Side-chain changes in a minibinder modelled against a GH18 domain

The target is a GH18 domain-containing protein from Pentapetalae, and the sequence used may be just one domain of it. The site comprises its N-terminal helix, the strand that follows and nearby loops. Nothing here was measured: both the structures and the effects on binding come from computational prediction.

Target sequence: MDNMATLLTEWRAAIKAQAPNLILTAALHFRPMANSVATFPAKAISDNLDWVNVMAYDFYASSWVRPPYVTRPHAALNDPTGAKVSGSSGIAAWINAGVPANKLVLGVPFYGRAWQLVDPNNHGILAPATNFNDTLVKGGTPSYKQIKDFISQNDATVVYNSSYVTNYCCSGTTWVAYDDTQTIATKVAYAKSNALNGYFAWKINQDLNWALSTKASQTWGS

Starting binder, 66 residues: MKVLYSKISAYKEPDGKYEYVLHQIVQAESGKGFPLDVFFGASNIPEEDVEKWKKFMEELVERVNN

Predicted structure:
Amino acid sequence: MDNMATLLTEWRAAIKAQAPNLILTAALHFRPMANSVATFPAKAISDNLDWVNVMAYDFYASSWVRPPYVTRPHAALNDPTGAKVSGSSGIAAWINAGVPANKLVLGVPFYGRAWQLVDPNNHGILAPATNFNDTLVKGGTPSYKQIKDFISQNDATVVYNSSYVTNYCCSGTTWVAYDDTQTIATKVAYAKSNALNGYFAWKINQDLNWALSTKASQTWGS
Amino acid sequence: MKVLYSKISAYKEPDGKYEYVLHQIVQAESGKGFPLDVFFGASNIPEEDVEKWKKFMEELVERVNN
């Protein structure tokens, strides 16, 4: 990561010399240590980026999660297990590494991540799963719109978990962690109350009738 | 940690902001390779300067990785 620190430092120097109005940011892993093999250079990040877009989602993804599987919220604000795999613990880790809160932007997802349950009657968080589930959409990341359709079409069970600050829904062996208006509001209020620079959504076109976007904007403005 | 591969891509977002993606394959001290991508957002770039900054980044990345 010393190479990244040099890259940021030299890019900022060139910006100051040639294009001082250029705004430079990065979307980074939810915490400073990625996959136990990379530690991001927090001082260079703080010094040379205008802000950091913290990708507080995709905590559990098929590209790196391995068996045995359990259902997990991919974007929970808190981690009541204490394992620190959450938006709030990631923000705290960035701040402890030396990036000021006012340079951090909290990312929230307008999509979910789907799991295949072992038992359709055991459908909580940390329930046994056989795999990720890509039957709703290829890649297993249904949009908020697609999740609302799934719920309506299947009369799915919908649960809000206030300890994690996540929604999930399930029908049969399909289990989907996602964000709804209540979790979006709670996350955006968290960003505001912790003096973060703001929030961002990934991705706006996955919304339904601007429901999540409107809630986020109203919460930030209150 | 050693960078085995790097590539810079530049994308225009619908809001007129540009994204520069540093695509990397890195090798841990164990010898295992894995992807490590970095997504840079850049605003207030004149369209005529987008390729200039991409080339700047490509040359810088090559220099710092060697």
């Amino acid at each position: 990561m010393d190479n990244m620190a040099t890259l940021l430092t030299e890019w900022r120097a060139a910006i100051k010399a040639q294009a001082p109005n250029l705004i430079l940011t990065a979307a980074l892993h939810f915490r400073p240590m990625a996959n136990s093999v990379a530690t991001f250079p927090a001082k260079a990040i703080s010094d040379n980026l205008d802000w950091v877009n913290v990708m507080a989602y995709d905590f559990y993804a098929s590209s790196w999660v391995r068996p045995p599987y359990v259902t997990r919220p991919h974007a929970a604000l808190n981690d009541p297990t204490g394992a620190k795999v959450s938006g709030s613990s990631g923000i705290a880790a960035w701040i402890n590494a030396g990036v000021p809160a006012n340079k951090l932007v909290l990312g929230v997802p307008f999509y979910g991540r789907a799991w295949q349950l072992v038992d359709p009657n055991n459908h909580g968080i940390l329930a046994p799963a056989t795999n990720f589930n890509d039957t709703l959409v290829k890649g297993g990341t249904p949009s908020y719109k697609q999740i609302k359709d799934f719920i309506s079409q299947n009369d799915a069970t919908v649960v809000y978990n206030s300890s994690y600050v996540t929604n999930y829904c399930c029908s049969g062996t399909t289990w989907v962690a996602y964000d709804d208006t209540q979790t979006i509001a709670t996350k955006v209020a968290y960003a505001k109350s912790n003096a973060l620079n703001g929030y961002f959504a990934w991705k706006i076109n996955q919304d339904l009738n601007w429901a999540l976007s409107t809630k986020a904007s109203q919460t930030w403005g209150s | 940690m050693k960078v085995l591969y790097s590539k810079i891509s530049a994308y225009k977002e619908p809001d007129g902001k540009y994204e520069y993606v540093l695509h990397q394959i890195v090798q841990a001290e164990s010898g295992k390779g894995f992807p490590l991508d970095v997504f840079f957002g850049a605003s207030n770039i004149p369209e005529e300067d987008v390729e200039k900054w991409k080339k700047f980044m490509e040359e810088l990345v090559e220099r710092v990785n060697n």

Initially, the binder's third strand pairs with target I23, T25 and A27, while its helix lies against the target helix. Each step changes binder residues in the parent, meaning the best design so far.

Step 1. F40K, I45P and L60M are predicted to destabilize the complex strongly. The variant cannot be placed reliably, so its contacts are unknown. In the parent, binder F40 sits among target L7, L8, W11, L24 and A26, I45 meets target L22, and L60 meets target L7 and E10. Burying a charge or putting proline in a strand could each be costly. The parent is kept.

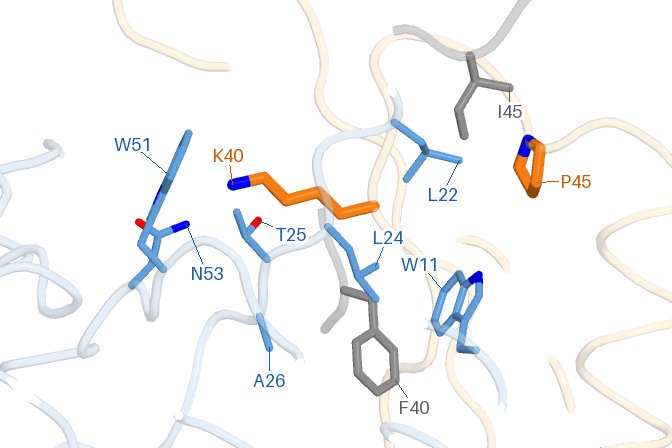
F40K and I45P, laid onto the parent's pose near target W11, L22, L24 and A26, with old side chains gray, new ones orange and target residues blue. Throughout, dashed lines are the polar contacts of just the one model drawn; the text counts only contacts that most of the models share.

Step 2. Q27R with G41A is predicted to stabilize the complex strongly, giving a new parent. Position 27 stays off the interface, and A41 keeps glycine's backbone pairing with target T25. Alanine may steady the strand by limiting its flexibility, though neither change is isolated. Binder M1 gains target N3, M4 and L7, while binder Y20 and W53 lose target W11.

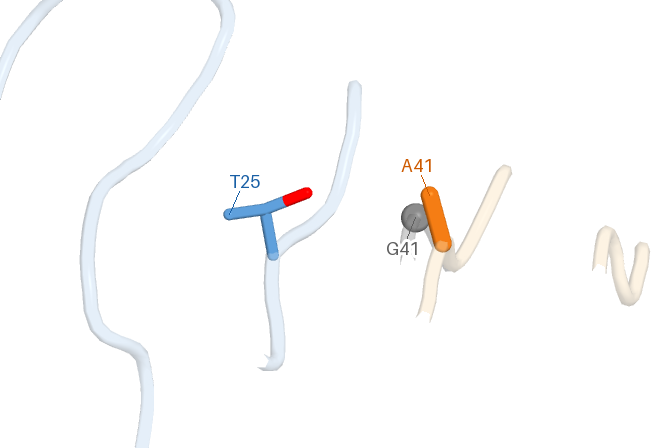
G41A beside target T25.

Step 3. E13L, S30D and F34P are predicted to stabilize the complex and are carried forward. In the binder loop, D30 forms a new hydrogen bond to target N35, as does the K32 backbone, and P34 retains phenylalanine's contact with target W64. Binder M1 moves to target A34 and F40, while L13 stays clear of the target. A better anchored loop may explain the gain.

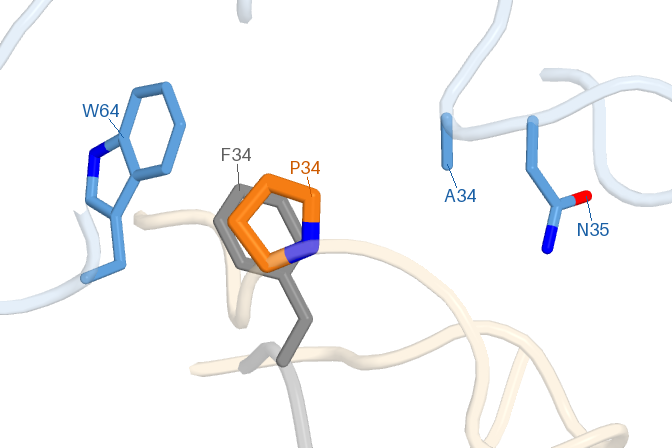
F34P with target A34, N35 and W64.

Step 4. K32Q and F39W leave predicted stability essentially unchanged, so the parent stays. Q32 preserves the backbone bond to target N35. W39, like phenylalanine, pairs with target A27 and rests against A27 and M55. Both bonds use the binder's main chain, which may explain the tolerance.

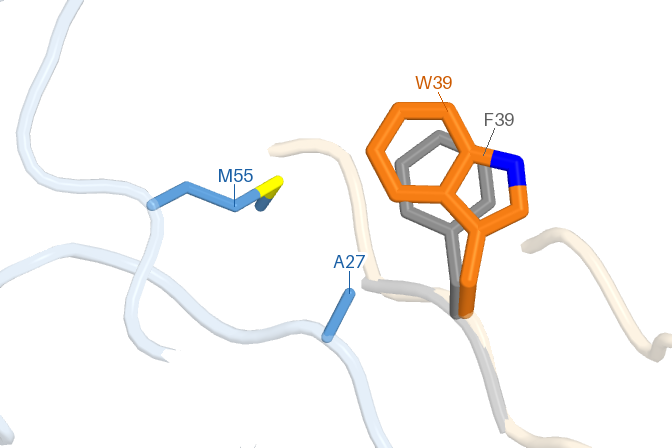
F39W beside target A27 and M55.

Step 5. D30H, A41Y and R63K are predicted to destabilize the complex and are dropped. H30 still bonds to target N35 and adds target A38, and Y41 maintains strand pairing. However, the shorter K63 loses arginine's salt bridge to target E10, and binder K32 releases target N35. These lost polar links plausibly contribute.

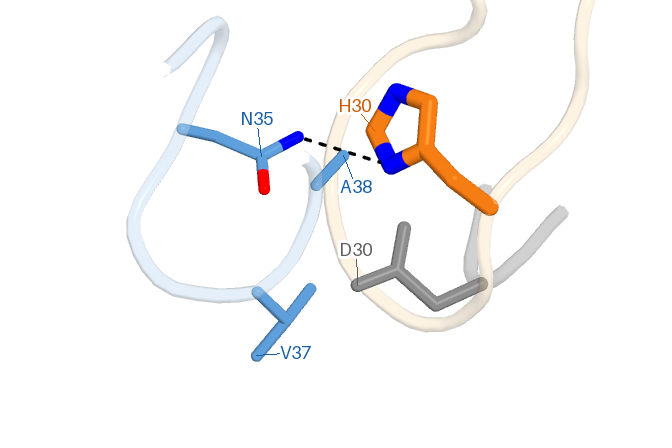
D30H near target N35, V37 and A38, with the parent laid onto the new pose.

Step 6. A large destabilization is predicted for L36H, N44W and V64T, which are discarded. H36 puts a more polar ring in leucine's place against target H29, A34 and F40. W44 trades target L22 for I23 and forfeits asparagine's hydrogen bond to the target N21 backbone. T64 shifts its packing from target N3 and T6 to L7, and binder D30 loses target N35. The cost may be shared.

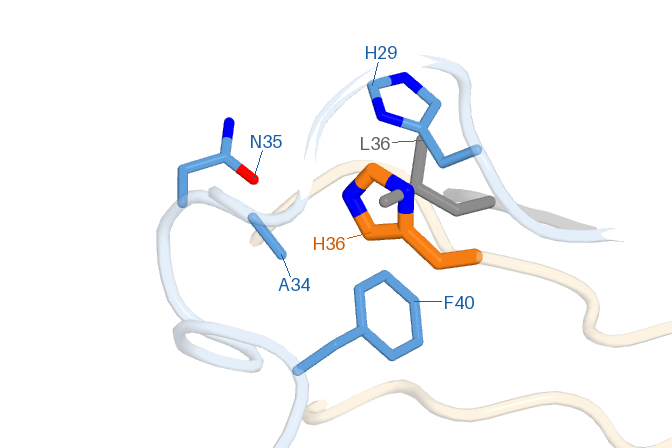
L36H among target H29, A34, N35 and F40.

Step 7. S43A, I45E, F56N and L60F are predicted to destabilize the complex strongly and are not retained. A43 and E45 keep the old strand contacts, though binder N44 loses target N21. In the helix, polar N56 leaves target W11 and A14 and only grazes Q18, while F60 exchanges target L7, E10 and W11 for A14. Lost hydrophobic cover over the target helix is a likely cause.

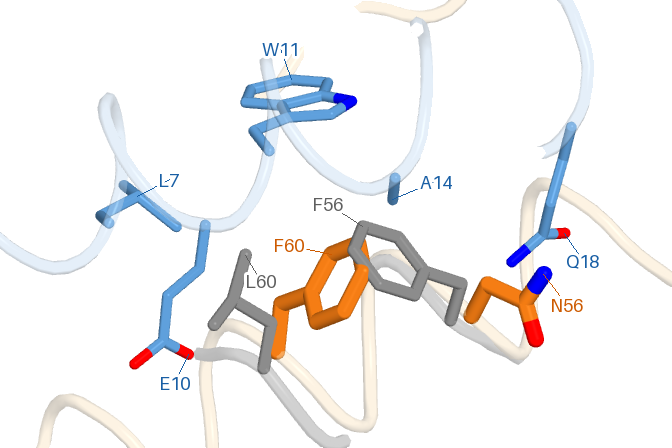
L60F and F56N facing target L7, E10, W11, A14 and Q18.

Step 8. With S43M and N44L, the prediction is a strongly destabilized complex, and the parent stands. The binder shifts as M43 reaches target W11, I15 and L22 but loses serine's backbone pairing with target I23. L44 has no side-chain amide to bond to target N21, and the binder loop detaches from target N35. The new packing apparently cannot compensate for the displaced strand.

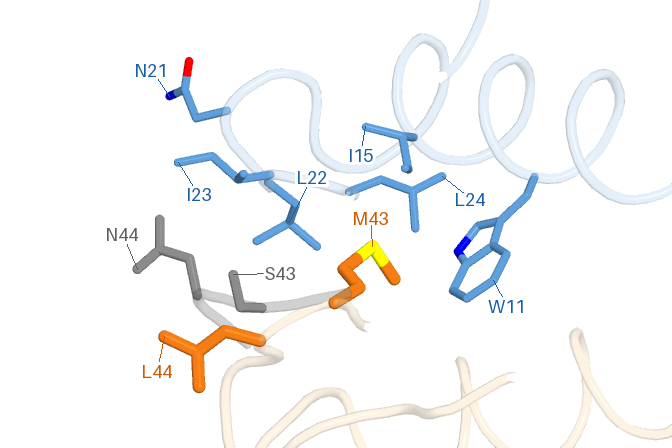
S43M and N44L near target W11, I15, N21, L22 and I23.

Step 9. I45F and W53Y are predicted to destabilize the complex and are set aside. F45 meets target L22, as isoleucine does. Y53 keeps target L22 and gains A19, but gives up A14, I15 and Q18, suggesting that tryptophan's broader ring better covers the end of the target helix.

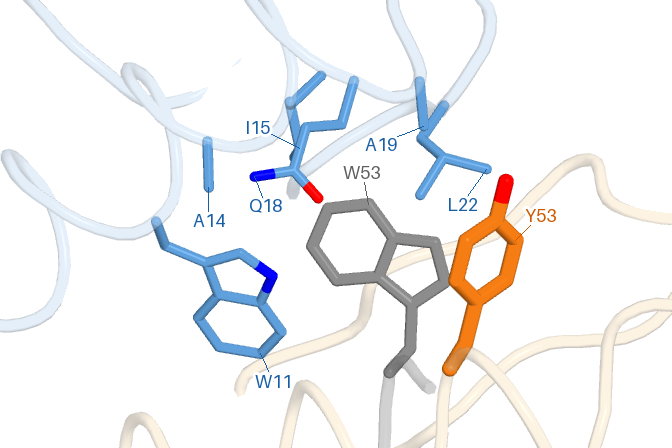
W53Y near target A14, I15, Q18, A19 and L22.

Step 10. Destabilization is predicted for K32R, L60Y and V64I, so the parent is unchanged. R32 keeps the backbone bond to target N35. Y60 bonds to the target N3 backbone and retains L7, but loses E10 and W11. I64 loses valine's hold on target N3 and T6. The larger side chains may fit poorly between the helices.

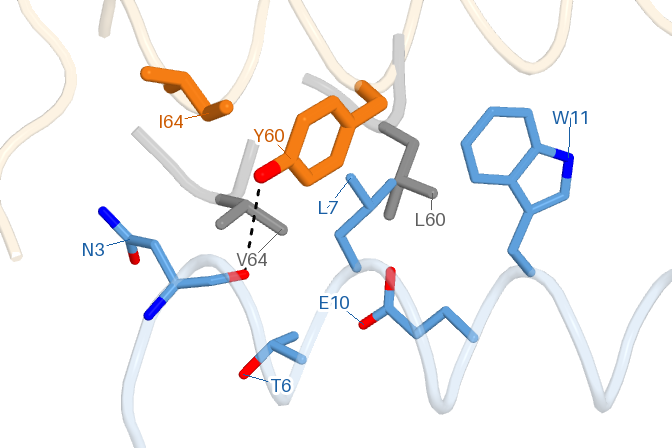
L60Y and V64I facing target N3, T6, L7, E10 and W11.

Step 11. D30P and V61K are predicted to destabilize the complex strongly and are dropped. Proline cannot reproduce aspartate's hydrogen bond to target N35, and K61 loses valine's marginal contact with target L7. Binder F40 also leaves target W11. The penalty exceeds what the small local losses suggest, so altered binder conformation may contribute.

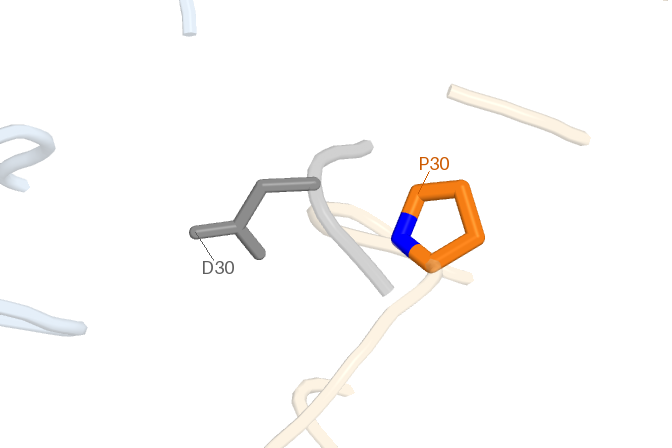
D30P, with the parent laid onto the new pose and no target residue near enough to draw.

Step 12. Y20L, A42M, K52V and N65S are predicted to stabilize the complex, and the variant becomes the parent. Where A42 reaches only target W11, the long, flexible M42 also meets target I15 and L22. L20, V52 and S65 make no lasting contact with the target. Filling this hydrophobic space is the likeliest explanation, although A42M is not tested alone.

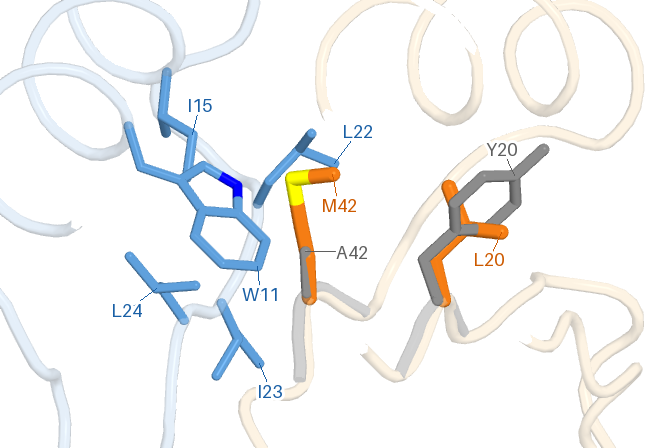
A42M and Y20L with target W11, I15, L22, I23 and L24.

Step 13. L36I, F56L, M57R and V64D are predicted to destabilize the complex strongly and are not kept. I36 preserves leucine's contacts, but L56 loses target W11, and R57 brings a charge beside that ring. D64 gives up packing against target T6 and L7 and lies near the likewise negative target E10. Repulsion and thinner packing probably combine.

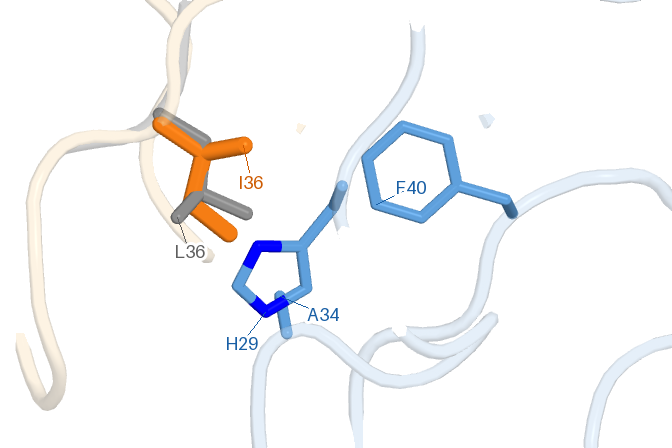
L36I among target H29, A34 and F40.

Step 14. V38F with M42I is predicted to destabilize the complex, leaving the parent in place. F38 adds target M1 to valine's partners, target M4, L28 and F40, and I42 keeps methionine's partners. Binder D30 loses target N35 and binder M1 moves, perhaps to accommodate the larger ring. The contacts at the changed positions do not themselves explain the result.

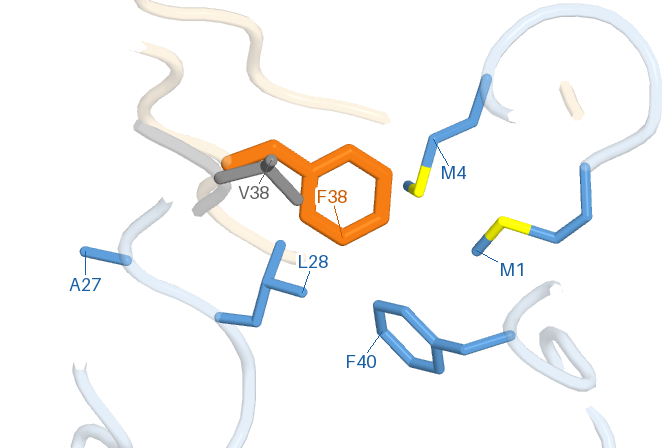
V38F among target M1, M4, L28 and F40.

Step 15. L22F, L36H, W53F and M57Y are predicted to destabilize the complex and are discarded. Binder F22 and Y57 still meet target W11, H36 adds a bond to the target A34 backbone, and F53 swaps target A14 for A19. Binder N44 loses target N21 and L22, so the added aromatic rings may disturb the neighbouring strand.

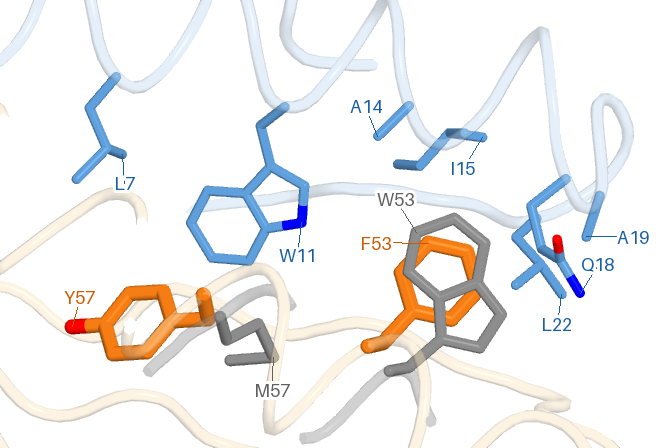
W53F and M57Y near target L7, W11, A14, I15, Q18, A19 and L22.

Step 16. For A28E, L36F and L60V, the complex is predicted to be destabilized, and the parent remains. E28 hydrogen-bonds to target N35, which alanine only brushes, but binder D30 loses that partner. F36 gives up target H29, while V60 keeps leucine's contacts. The new bonds may merely replace the old one as the packing loosens.

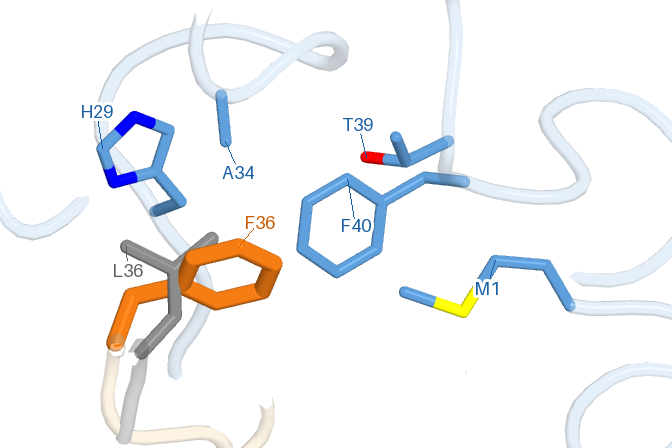
L36F near target H29, A34, T39 and F40.

Step 17. A41G, M42K, V52K and S65N are predicted to destabilize the complex strongly and are dropped. G41, K52 and N65 restore starting residues, with pairing to target T25 intact. K42 loses target W11 and places a charge by target I15 and L22. An unsuitable charge and a more flexible strand may both contribute.

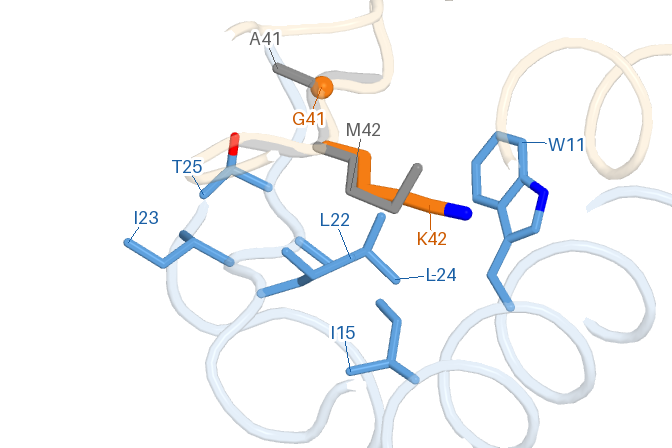
M42K and A41G near target W11, I15, L22 and T25.

Step 18. D30E, F40G, A41F and F56L are predicted to destabilize the complex and are not adopted. G40 vacates the pocket lined by target M4, L8, W11 and A26. E30 loses target N35, and L56 loses target W11. F41 adds packing along target T25, A26 and A27, which apparently offsets the losses only in part, if at all.

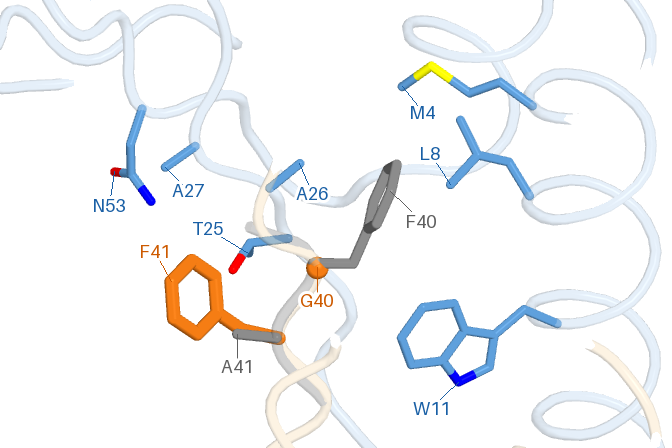
A41F and F40G with target M4, L8, W11, T25, A26 and A27.

The best design comes from step 12 and carries E13L, Y20L, Q27R, S30D, F34P, G41A, A42M, K52V and N65S. Its interface is modelled with confidence, and its complex is predicted to be far more stable than the starting one.

Final binder: MKVLYSKISAYKLPDGKYELVLHQIVRAEDGKGPPLDVFFAMSNIPEEDVEVWKKFMEELVERVSN

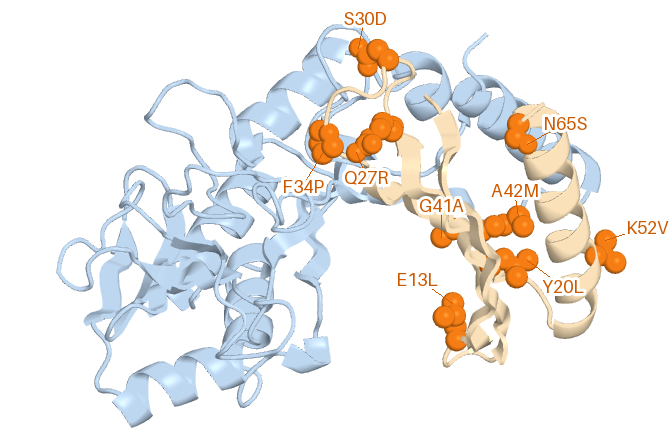
The final complex, with the target pale blue, the binder pale orange and side chains that differ from the start as orange spheres.

Because changes come in groups, individual preferences remain inferences. The predictions favor a binder strand that pairs with target I23, T25 and A27 through positions 43, 41 and 39, with alanine at 41, an aromatic ring at 39, and N44 bonding to the target N21 backbone. They favor hydrophobic side chains around target W11 and its neighbours: binder F40, M42, W53, F56, M57 and L60. Moderate-sized aliphatic residues suit binder positions 36, 38 and 64, and the favored polar links are binder D30 to target N35 and binder R63 to target E10. They disfavor charges in the hydrophobic patch, an acid near target E10, smaller side chains at binder 40, 53 or 56, aromatic rings at binder 60, and extra bulk that displaces the strand or loop.